The target is an ABM domain-containing protein.

Target sequence: MKEKLVVVATVIAHQGKEDQLREALLELVSFAKTEPGFVQYDLHVSLERSGEFVFYEIWEDEQSLDLHNNTDSMKAFGAKAGQWIQSVTLNKYKRIS

Starting nanobody (VHH) sequence: QVQLQESGGGLVQAGGSLRLSCTTSGFTASIDALSWFRQAPGEEREFVGAIAKIFGLTDYADSVKGRFTISRDNAKNTFYLQMNSLKTEDTAVYYCAAKVRGASLNLGPEDLDYWGQGTQVTVSS

Predicted starting complex, target first:
Amino acid sequence: MKEKLVVVATVIAHQGKEDQLREALLELVSFAKTEPGFVQYDLHVSLERSGEFVFYEIWEDEQSLDLHNNTDSMKAFGAKAGQWIQSVTLNKYKRIS
Amino acid sequence: QVQLQESGGGLVQAGGSLRLSCTTSGFTASIDALSWFRQAPGEEREFVGAIAKIFGLTDYADSVKGRFTISRDNAKNTFYLQMNSLKTEDTAVYYCAAKVRGASLNLGPEDLDYWGQGTQVTVSS
Repeated sequence: MKEKLVVVATVIAHQGKEDQLREALLELVSFAKTEPGFVQYDLHVSLERSGEFVFYEIWEDEQSLDLHNNTDSMKAFGAKAGQWIQSVTLNKYKRIS
Repeated sequence: QVQLQESGGGLVQAGGSLRLSCTTSGFTASIDALSWFRQAPGEEREFVGAIAKIFGLTDYADSVKGRFTISRDNAKNTFYLQMNSLKTEDTAVYYCAAKVRGASLNLGPEDLDYWGQGTQVTVSS
């Protein structure tokens, strides 16, 4: 069985924009589940740092992740919610256990 | 070999436009963020703008907001800097720089993994 691509993406809201970002991120989760190559797309909120959110994602391969990041829905999200985002980080992993 | 190569620089009159290209090659993983910097003689390198792969997010220095636009063409492995309404103050060597791990817009020069050699832009009055 081919190992899937694991992605951890951290999104940090501007101070005062935490609720707006959270709501927009939750809407994005529903869309991601309909995409080709989707395996898992879970959103988490930090218990320690206000306004920090983490996606734990699994995609069939890097091509599927690239397609996800270039969908019209992702572009629309970025255009709307980008004003609320202080920073975003994406890291890619392969499971070894 | 990983390489970034800028092109499209030259001489342009104030008020004019110019598009720079940053062609990427030799990368085994996709570029997660690309930044443009510029440096005039005797000055420190200045952030111009950046584009992150995730969400299509862009950020620009205040001095260029509304005039400069960063875009990408994944099929051509090329990033662009469209410069409109150019001013003499925009005269500088322009560099593209890439981060291959992590897609952050708030990177300083020391956080970037690879740099191009630069292309000269000269804006005449």

All structures here are models, and the effects on binding are estimates drawn from them, with no experimental test.

The first variant combines S30G in CDR1 with N106S in CDR3. Binder Ser30 hydrogen-bonds to target Lys92, and binder Asn106 to the backbone of target Gln86. After these substitutions, the binder is predicted to hold the target about as tightly as the starting design, which remains the current lead. Neither new residue keeps a steady contact, suggesting that these hydrogen bonds contribute little.

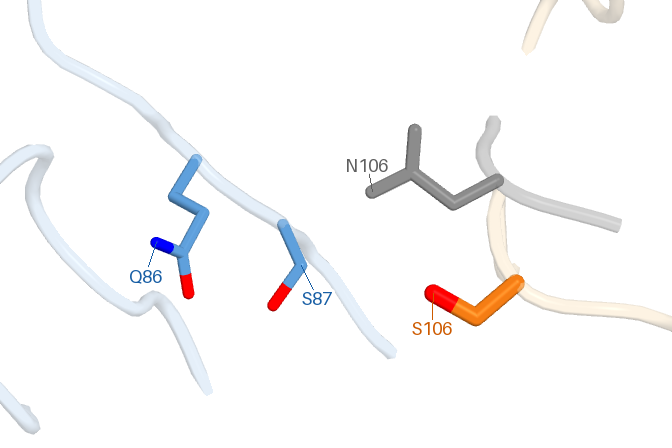
N106S, with the old side chain in gray, the new one in orange and target Gln86 and Ser87 in blue. In every panel, a dashed line is a polar contact in that particular model; a bond that most other predictions lack is treated as absent in the text.

Next come F55Y in CDR2 and A103N in CDR3. Binder Phe55 sits in a hydrophobic pocket formed by target Val11, Leu28, Met74, Phe77, Ile85 and Val88, while Ala103 grazes the target strand from Val88 to Leu90. Predicted status of the pair: affinity diminished versus the current lead. The variant cannot be placed reliably on the target. Burying a hydroxyl or crowding the strand could each be costly, but the effects are not separated.

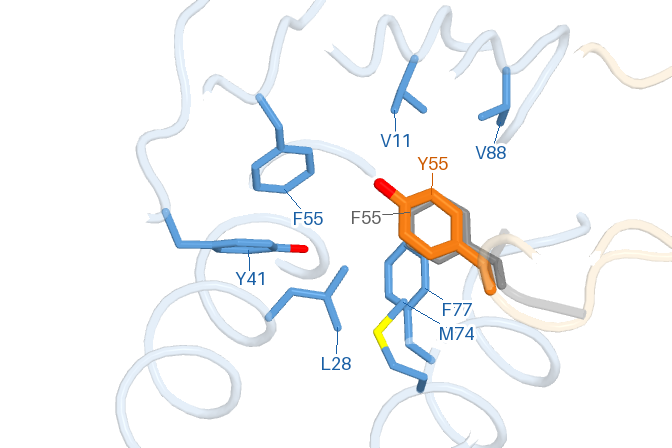
F55Y with target Val11, Leu28, Tyr41, Phe55, Met74, Phe77 and Val88.

R101V and N106H both alter CDR3, where Arg101 lightly touches target Leu90 and Asn91, and Asn106 bonds to target Gln86. Bottom line on the pair: predicted binding essentially unaffected, so the lead stays. Val101 brushes target Lys92, and His106 only grazes Gln86. Hydrogen bonds appear from binder Asn74 to target Asn70 and from binder Ala103 to target Leu90, while binder Phe55 leaves target Val88. These changes may roughly cancel.

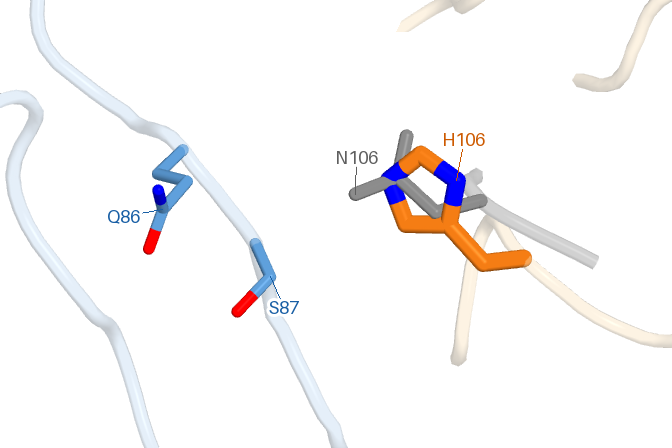
N106H beside target Gln86 and Ser87.

F55W, G56S and R101N arrive together. Binder Phe55 occupies the pocket, Gly56 has no steady contact, and Arg101 skims target Leu90 and Asn91. Modelled binding under these substitutions is improved, and the variant becomes the current lead. Trp55 gives up target Val88 but reaches target Leu25 and Phe55. Ser56 grazes target Lys75, Asn101 remains peripheral, and Ala103 gains a backbone hydrogen bond with target Leu90. Fuller occupation of the pocket may help, though no single substitution can take the credit.

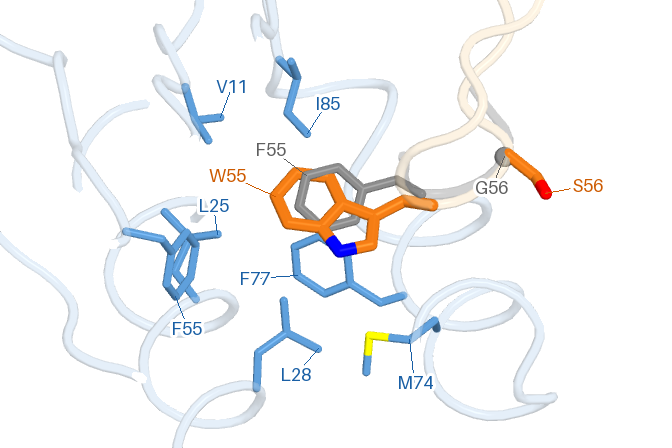
F55W and G56S with target Val11, Leu25, Leu28, Phe55, Met74, Phe77 and Ile85.

D32W and L57W place tryptophans in CDR1 and CDR2. Binder Asp32 forms a salt bridge with target Lys92, and Leu57 rests against target Gly78, Ile85 and Val88. With both substitutions, the binder is expected to rank far below the current lead. No dependable bound arrangement emerges. Removing the charge needed for the salt bridge and adding bulk are both plausible causes.

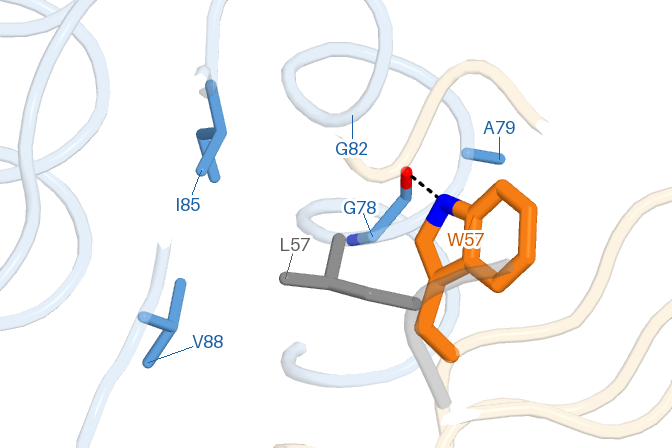
L57W with target Gly78, Ala79, Gly82, Ile85 and Val88.

L57W is then made alone, replacing the same leucine beside target Gly78, Ile85 and Val88. If it is introduced, binding is predicted to weaken. Trp57 trades target Gly78 for Gly82, and binder Trp55 trades target Phe55 for Val88, so the larger ring may disturb its neighbor's seating. The loss is smaller than with the double substitution, which suggests that D32W adds a cost of its own.

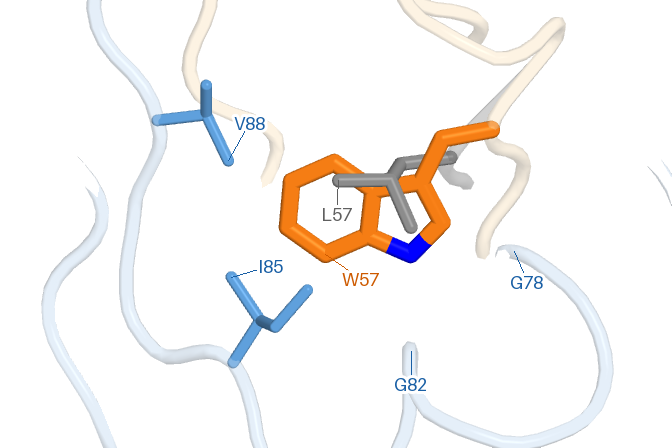
L57W with target Gly78, Gly82, Ile85 and Val88.

N101H replaces a CDR3 asparagine that only skims target Leu90 and Asn91. After N101H, the modelled binder holds on about as tightly as the current lead, which is kept. His101 makes no lasting contact, consistent with a side chain that contributes little directly.

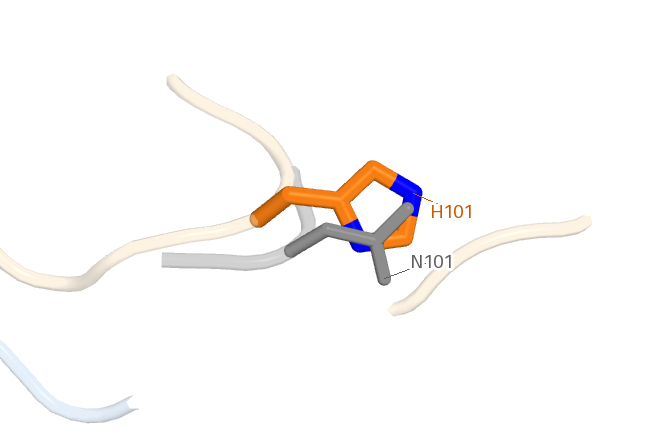
N101H, with no target residue close enough to be drawn.

W55F is paired with N106D. Binder Trp55 spans the pocket, and Asn106 now only brushes target Gln86 and Ser87. Predicted status of the pair: affinity improved over the current lead, so both are carried forward. Binder Phe55 touches just target Leu28, Met74, Phe77 and Ile85, and Asp106 has no steady partner. Binder Ser30 settles against target Glu62, whose negative charge now lies near that of binder Asp32, and Leu57 leaves target Gly78. These contacts do not readily explain the gain.

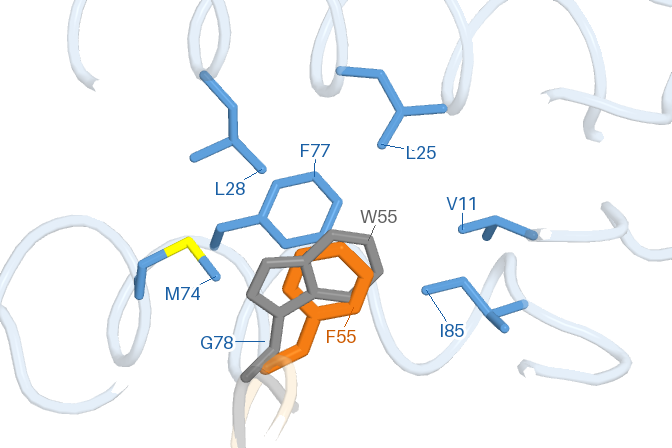
W55F among target Val11, Leu25, Leu28, Met74, Phe77, Gly78 and Ile85.

F55W alone replaces the phenylalanine lying against target Leu28, Met74, Phe77 and Ile85, with binder Asp106 retained. Bottom line on F55W: poorer predicted binding. Trp55 recovers its wider pocket contacts and Leu57 regains target Gly78, but binder Ser30 and Asp32 part from target Glu62. Phenylalanine is thus favored in this background despite touching less, perhaps because it lets the rest of the binder sit better.

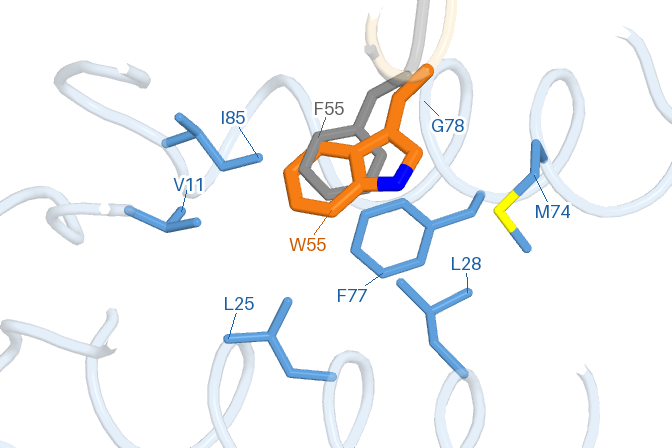
F55W among target Val11, Leu25, Leu28, Met74, Phe77, Gly78 and Ile85.

A103V enlarges a CDR3 alanine whose backbone hydrogen-bonds to that of target Leu90. Computed binding under A103V is severely impaired. Val103 presses against target Thr89 and Leu90, its backbone bond moves to Thr89, and binder Ser30 loses target Glu62. The branched side chain probably disturbs the alignment of the loop with the target strand.

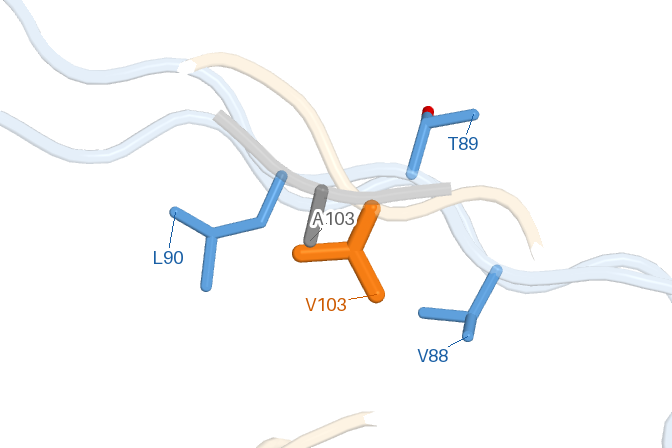
A103V beside target Val88, Thr89 and Leu90.

F55R puts a charge where the binder's phenylalanine meets target Leu28, Met74, Phe77 and Ile85. With F55R, the binder is predicted to rank far below the current lead. Arg55 keeps Met74 and Phe77, hydrogen-bonds to target Tyr41 and Asn69, and forms a salt bridge with target Glu57. The binder shifts, bringing Ser56 onto target Asn69, Met74 and Lys75, while CDR1 loses target Glu62 and Lys92. The new polar contacts apparently cannot repay the lost hydrophobic fit and CDR1 anchoring.

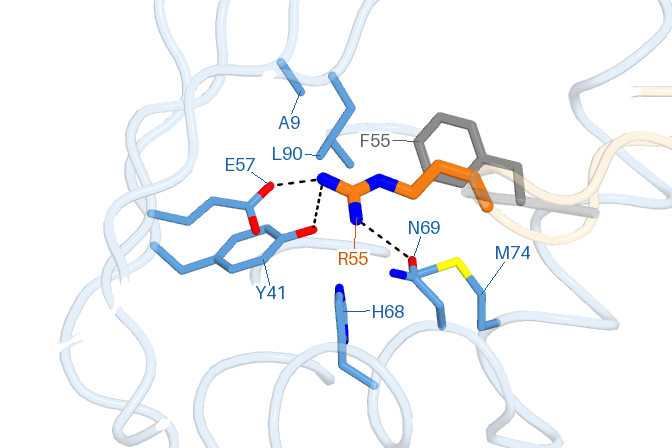
F55R with target Ala9, Tyr41, Glu57, His68, Asn69, Met74 and Leu90.

A103L returns to the binder alanine that pairs with the backbone of target Leu90. If leucine is introduced here, binding is expected to weaken sharply. Leu103 leans on target Val88, but the backbone bond disappears and CDR1 moves off target Glu62. Together with the valine result, this suggests that strand pairing needs a small residue here.

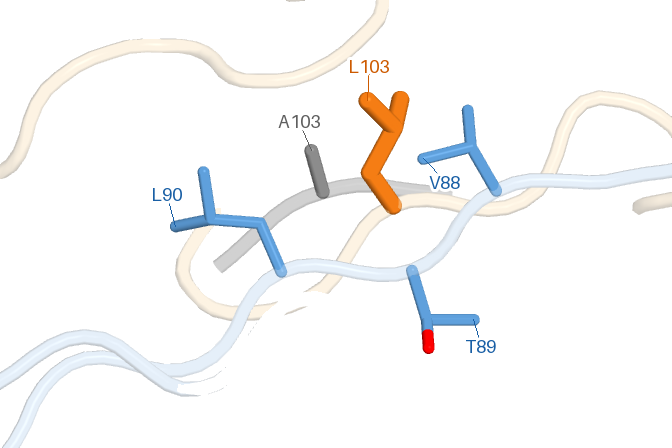
A103L beside target Val88, Thr89 and Leu90.

F55V and S56W change adjacent CDR2 residues: Phe55, which sits in the pocket, and Ser56, which grazes target Lys75. After both, the binder is predicted to hold on far more loosely than the current lead. Its placement is too uncertain to assign contacts. Valine may underfill the pocket, tryptophan may crowd the rim, or both.

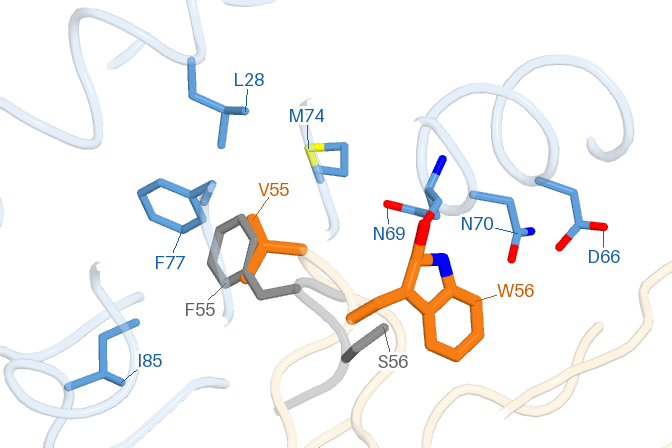
F55V and S56W with target Leu28, Asp66, Asn69, Asn70, Met74, Phe77 and Ile85.

N101W replaces a binder asparagine now in only glancing contact with target Lys92. Predicted status of N101W: affinity greatly diminished versus the current lead. Trp101 finds no steady partner, and binder Ser30 and Asp32 draw away from target Glu62. Local contacts do not explain so large a loss, though the bulky ring might alter the shape of CDR3.

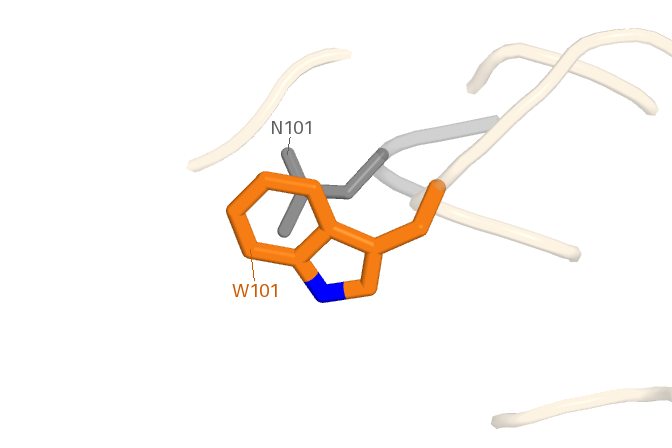
N101W, with the old binder laid onto the new pose and no target residue close enough to be drawn.

A52L lengthens a CDR2 alanine that has no steady contact with the target. Modelled binding under A52L is improved, and this variant becomes the current lead. Leu52 takes over from binder Ile54 against target Val88. Binder Leu57 reaches target Gly82, while Leu105 rests on target Ser87 and forms a backbone hydrogen bond with Val88. The new leucine probably fills a hydrophobic gap and helps CDR3 settle along the strand.

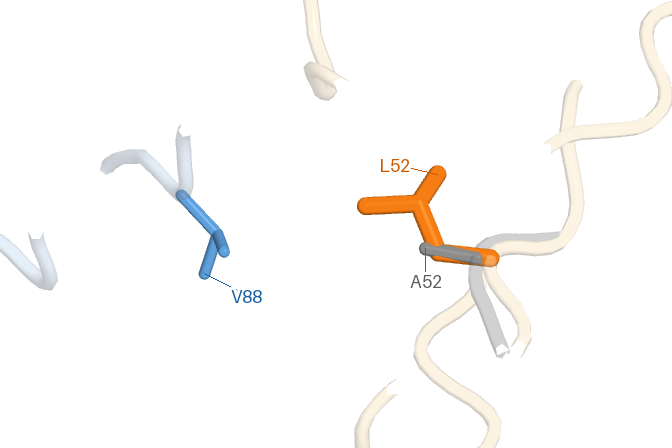
A52L beside target Val88.

F55W is now made with binder Leu52 present, again replacing a phenylalanine that touches target Leu28, Met74, Phe77 and Ile85. With F55W, the binder is expected to rank above the current lead, and it takes that place. Trp55 adds target Val11, Leu25 and Phe55, while Leu57 leaves target Gly82. This time binder Ser30 keeps its contact with target Glu62. Only Leu52 distinguishes this variant from the unfavorable F55W variant, so it may seat the binder in a way that accommodates the larger ring.

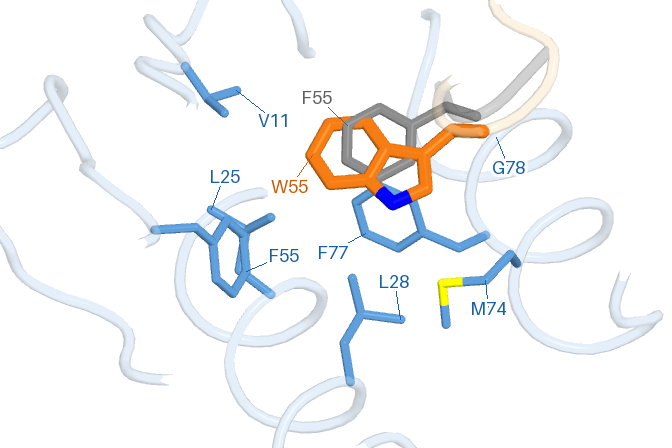
F55W among target Val11, Leu25, Leu28, Phe55, Met74, Phe77 and Gly78.

L57F, N101S and S104V come as a group. Binder Leu57 lies against target Ile85 and Val88, Asn101 brushes target Lys92, and Ser104 hydrogen-bonds to the backbone of target Val88. If all three are introduced, binding is predicted to weaken greatly. Phe57 touches only target Gly82, Ser101 has no stable contact, and Val104 meets Val88 without the hydrogen bond. Binder Lys53 leaves target Asn69 and forms a salt bridge with target Glu62, CDR1 loses Glu62, and the Trp55 backbone bonds to Asn69. The missing hydroxyl and the aromatic bulk at position 57 are both plausible causes.

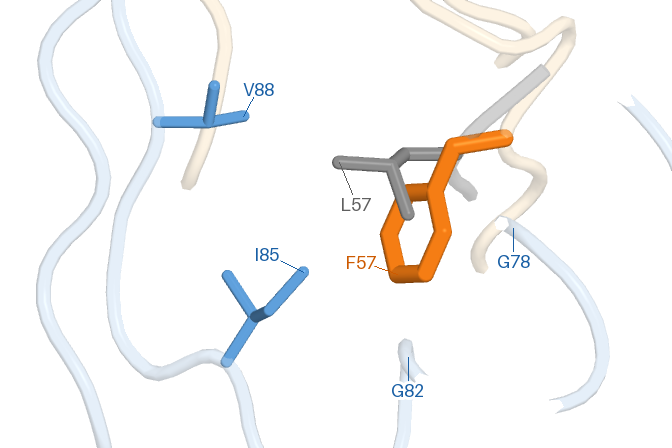
L57F with target Gly78, Gly82, Ile85 and Val88.

G102S and A103R enlarge neighbors in CDR3. Gly102 skims target Leu90 and Lys92, and Ala103 pairs with the Leu90 backbone. After these substitutions, the modelled binder holds on far more loosely than the current lead. Ser102 has no steady contact, and although Arg103 keeps the backbone bond, the binder shifts. Its Ile54 and Trp55 reach target Val88, and Trp55 also meets target Ala9, but CDR1 loses target Glu62, including a hydrogen bond from Ser30. Crowding beside the strand would fit the other results at position 103, though Ser102 may share the responsibility.

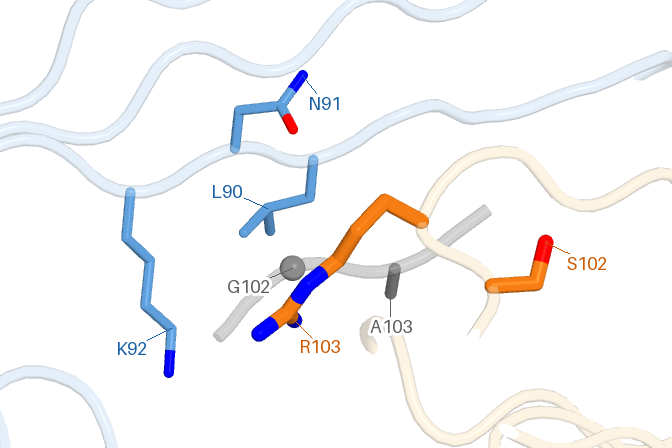
A103R and G102S beside target Leu90, Asn91 and Lys92.

The best design overall carries A52L, F55W, G56S, R101N and N106D. It is predicted to bind far better than the starting design, and its interface is modelled with confidence.

Final sequence: QVQLQESGGGLVQAGGSLRLSCTTSGFTASIDALSWFRQAPGEEREFVGAILKIWSLTDYADSVKGRFTISRDNAKNTFYLQMNSLKTEDTAVYYCAAKVNGASLDLGPEDLDYWGQGTQVTVSS

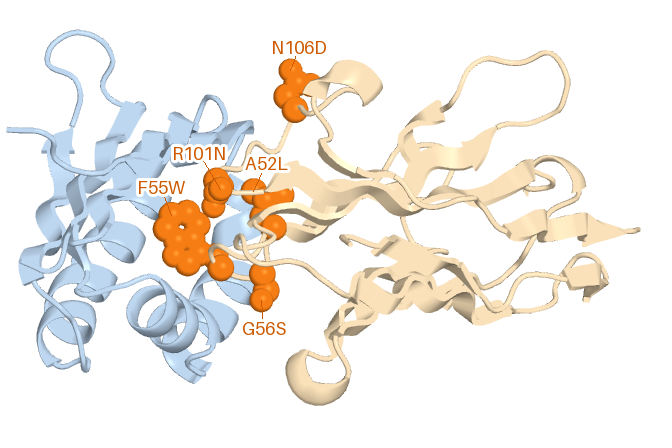
The whole final complex, with the target in pale blue, the binder in pale orange and the side chains that differ from the start as orange spheres.

The predictions favor a binder that fills the target's hydrophobic pocket with an aromatic residue at position 55: tryptophan when Leu52 is present, and phenylalanine in the otherwise identical binder with Ala52. Aliphatic side chains suit the surrounding positions, with binder Leu52, Ile54 and Leu57 covering target Ile85, Val88 and Leu90. In CDR3, they favor a small Ala103, followed by Ser104 and Leu105, which together hydrogen-bond to the target backbone at Leu90 and Val88.

Polar residues complete the modelled interface. Binder Asp32 and Lys53 form salt bridges with target Lys92 and Asp66, respectively, Ser30 bonds to target Glu62, and framework Arg72 and Asn74 bond to target Asn70. Binder positions 101 and 106 accept several side chains and make little direct contact.

The predictions disfavor arginine at binder position 55, aromatic bulk at 57, larger residues at 103, and tryptophan at 101 or, probably, 32. Added contacts appear to pay off mainly when the pocket fit, the strand pairing and the CDR1 contacts can be kept together.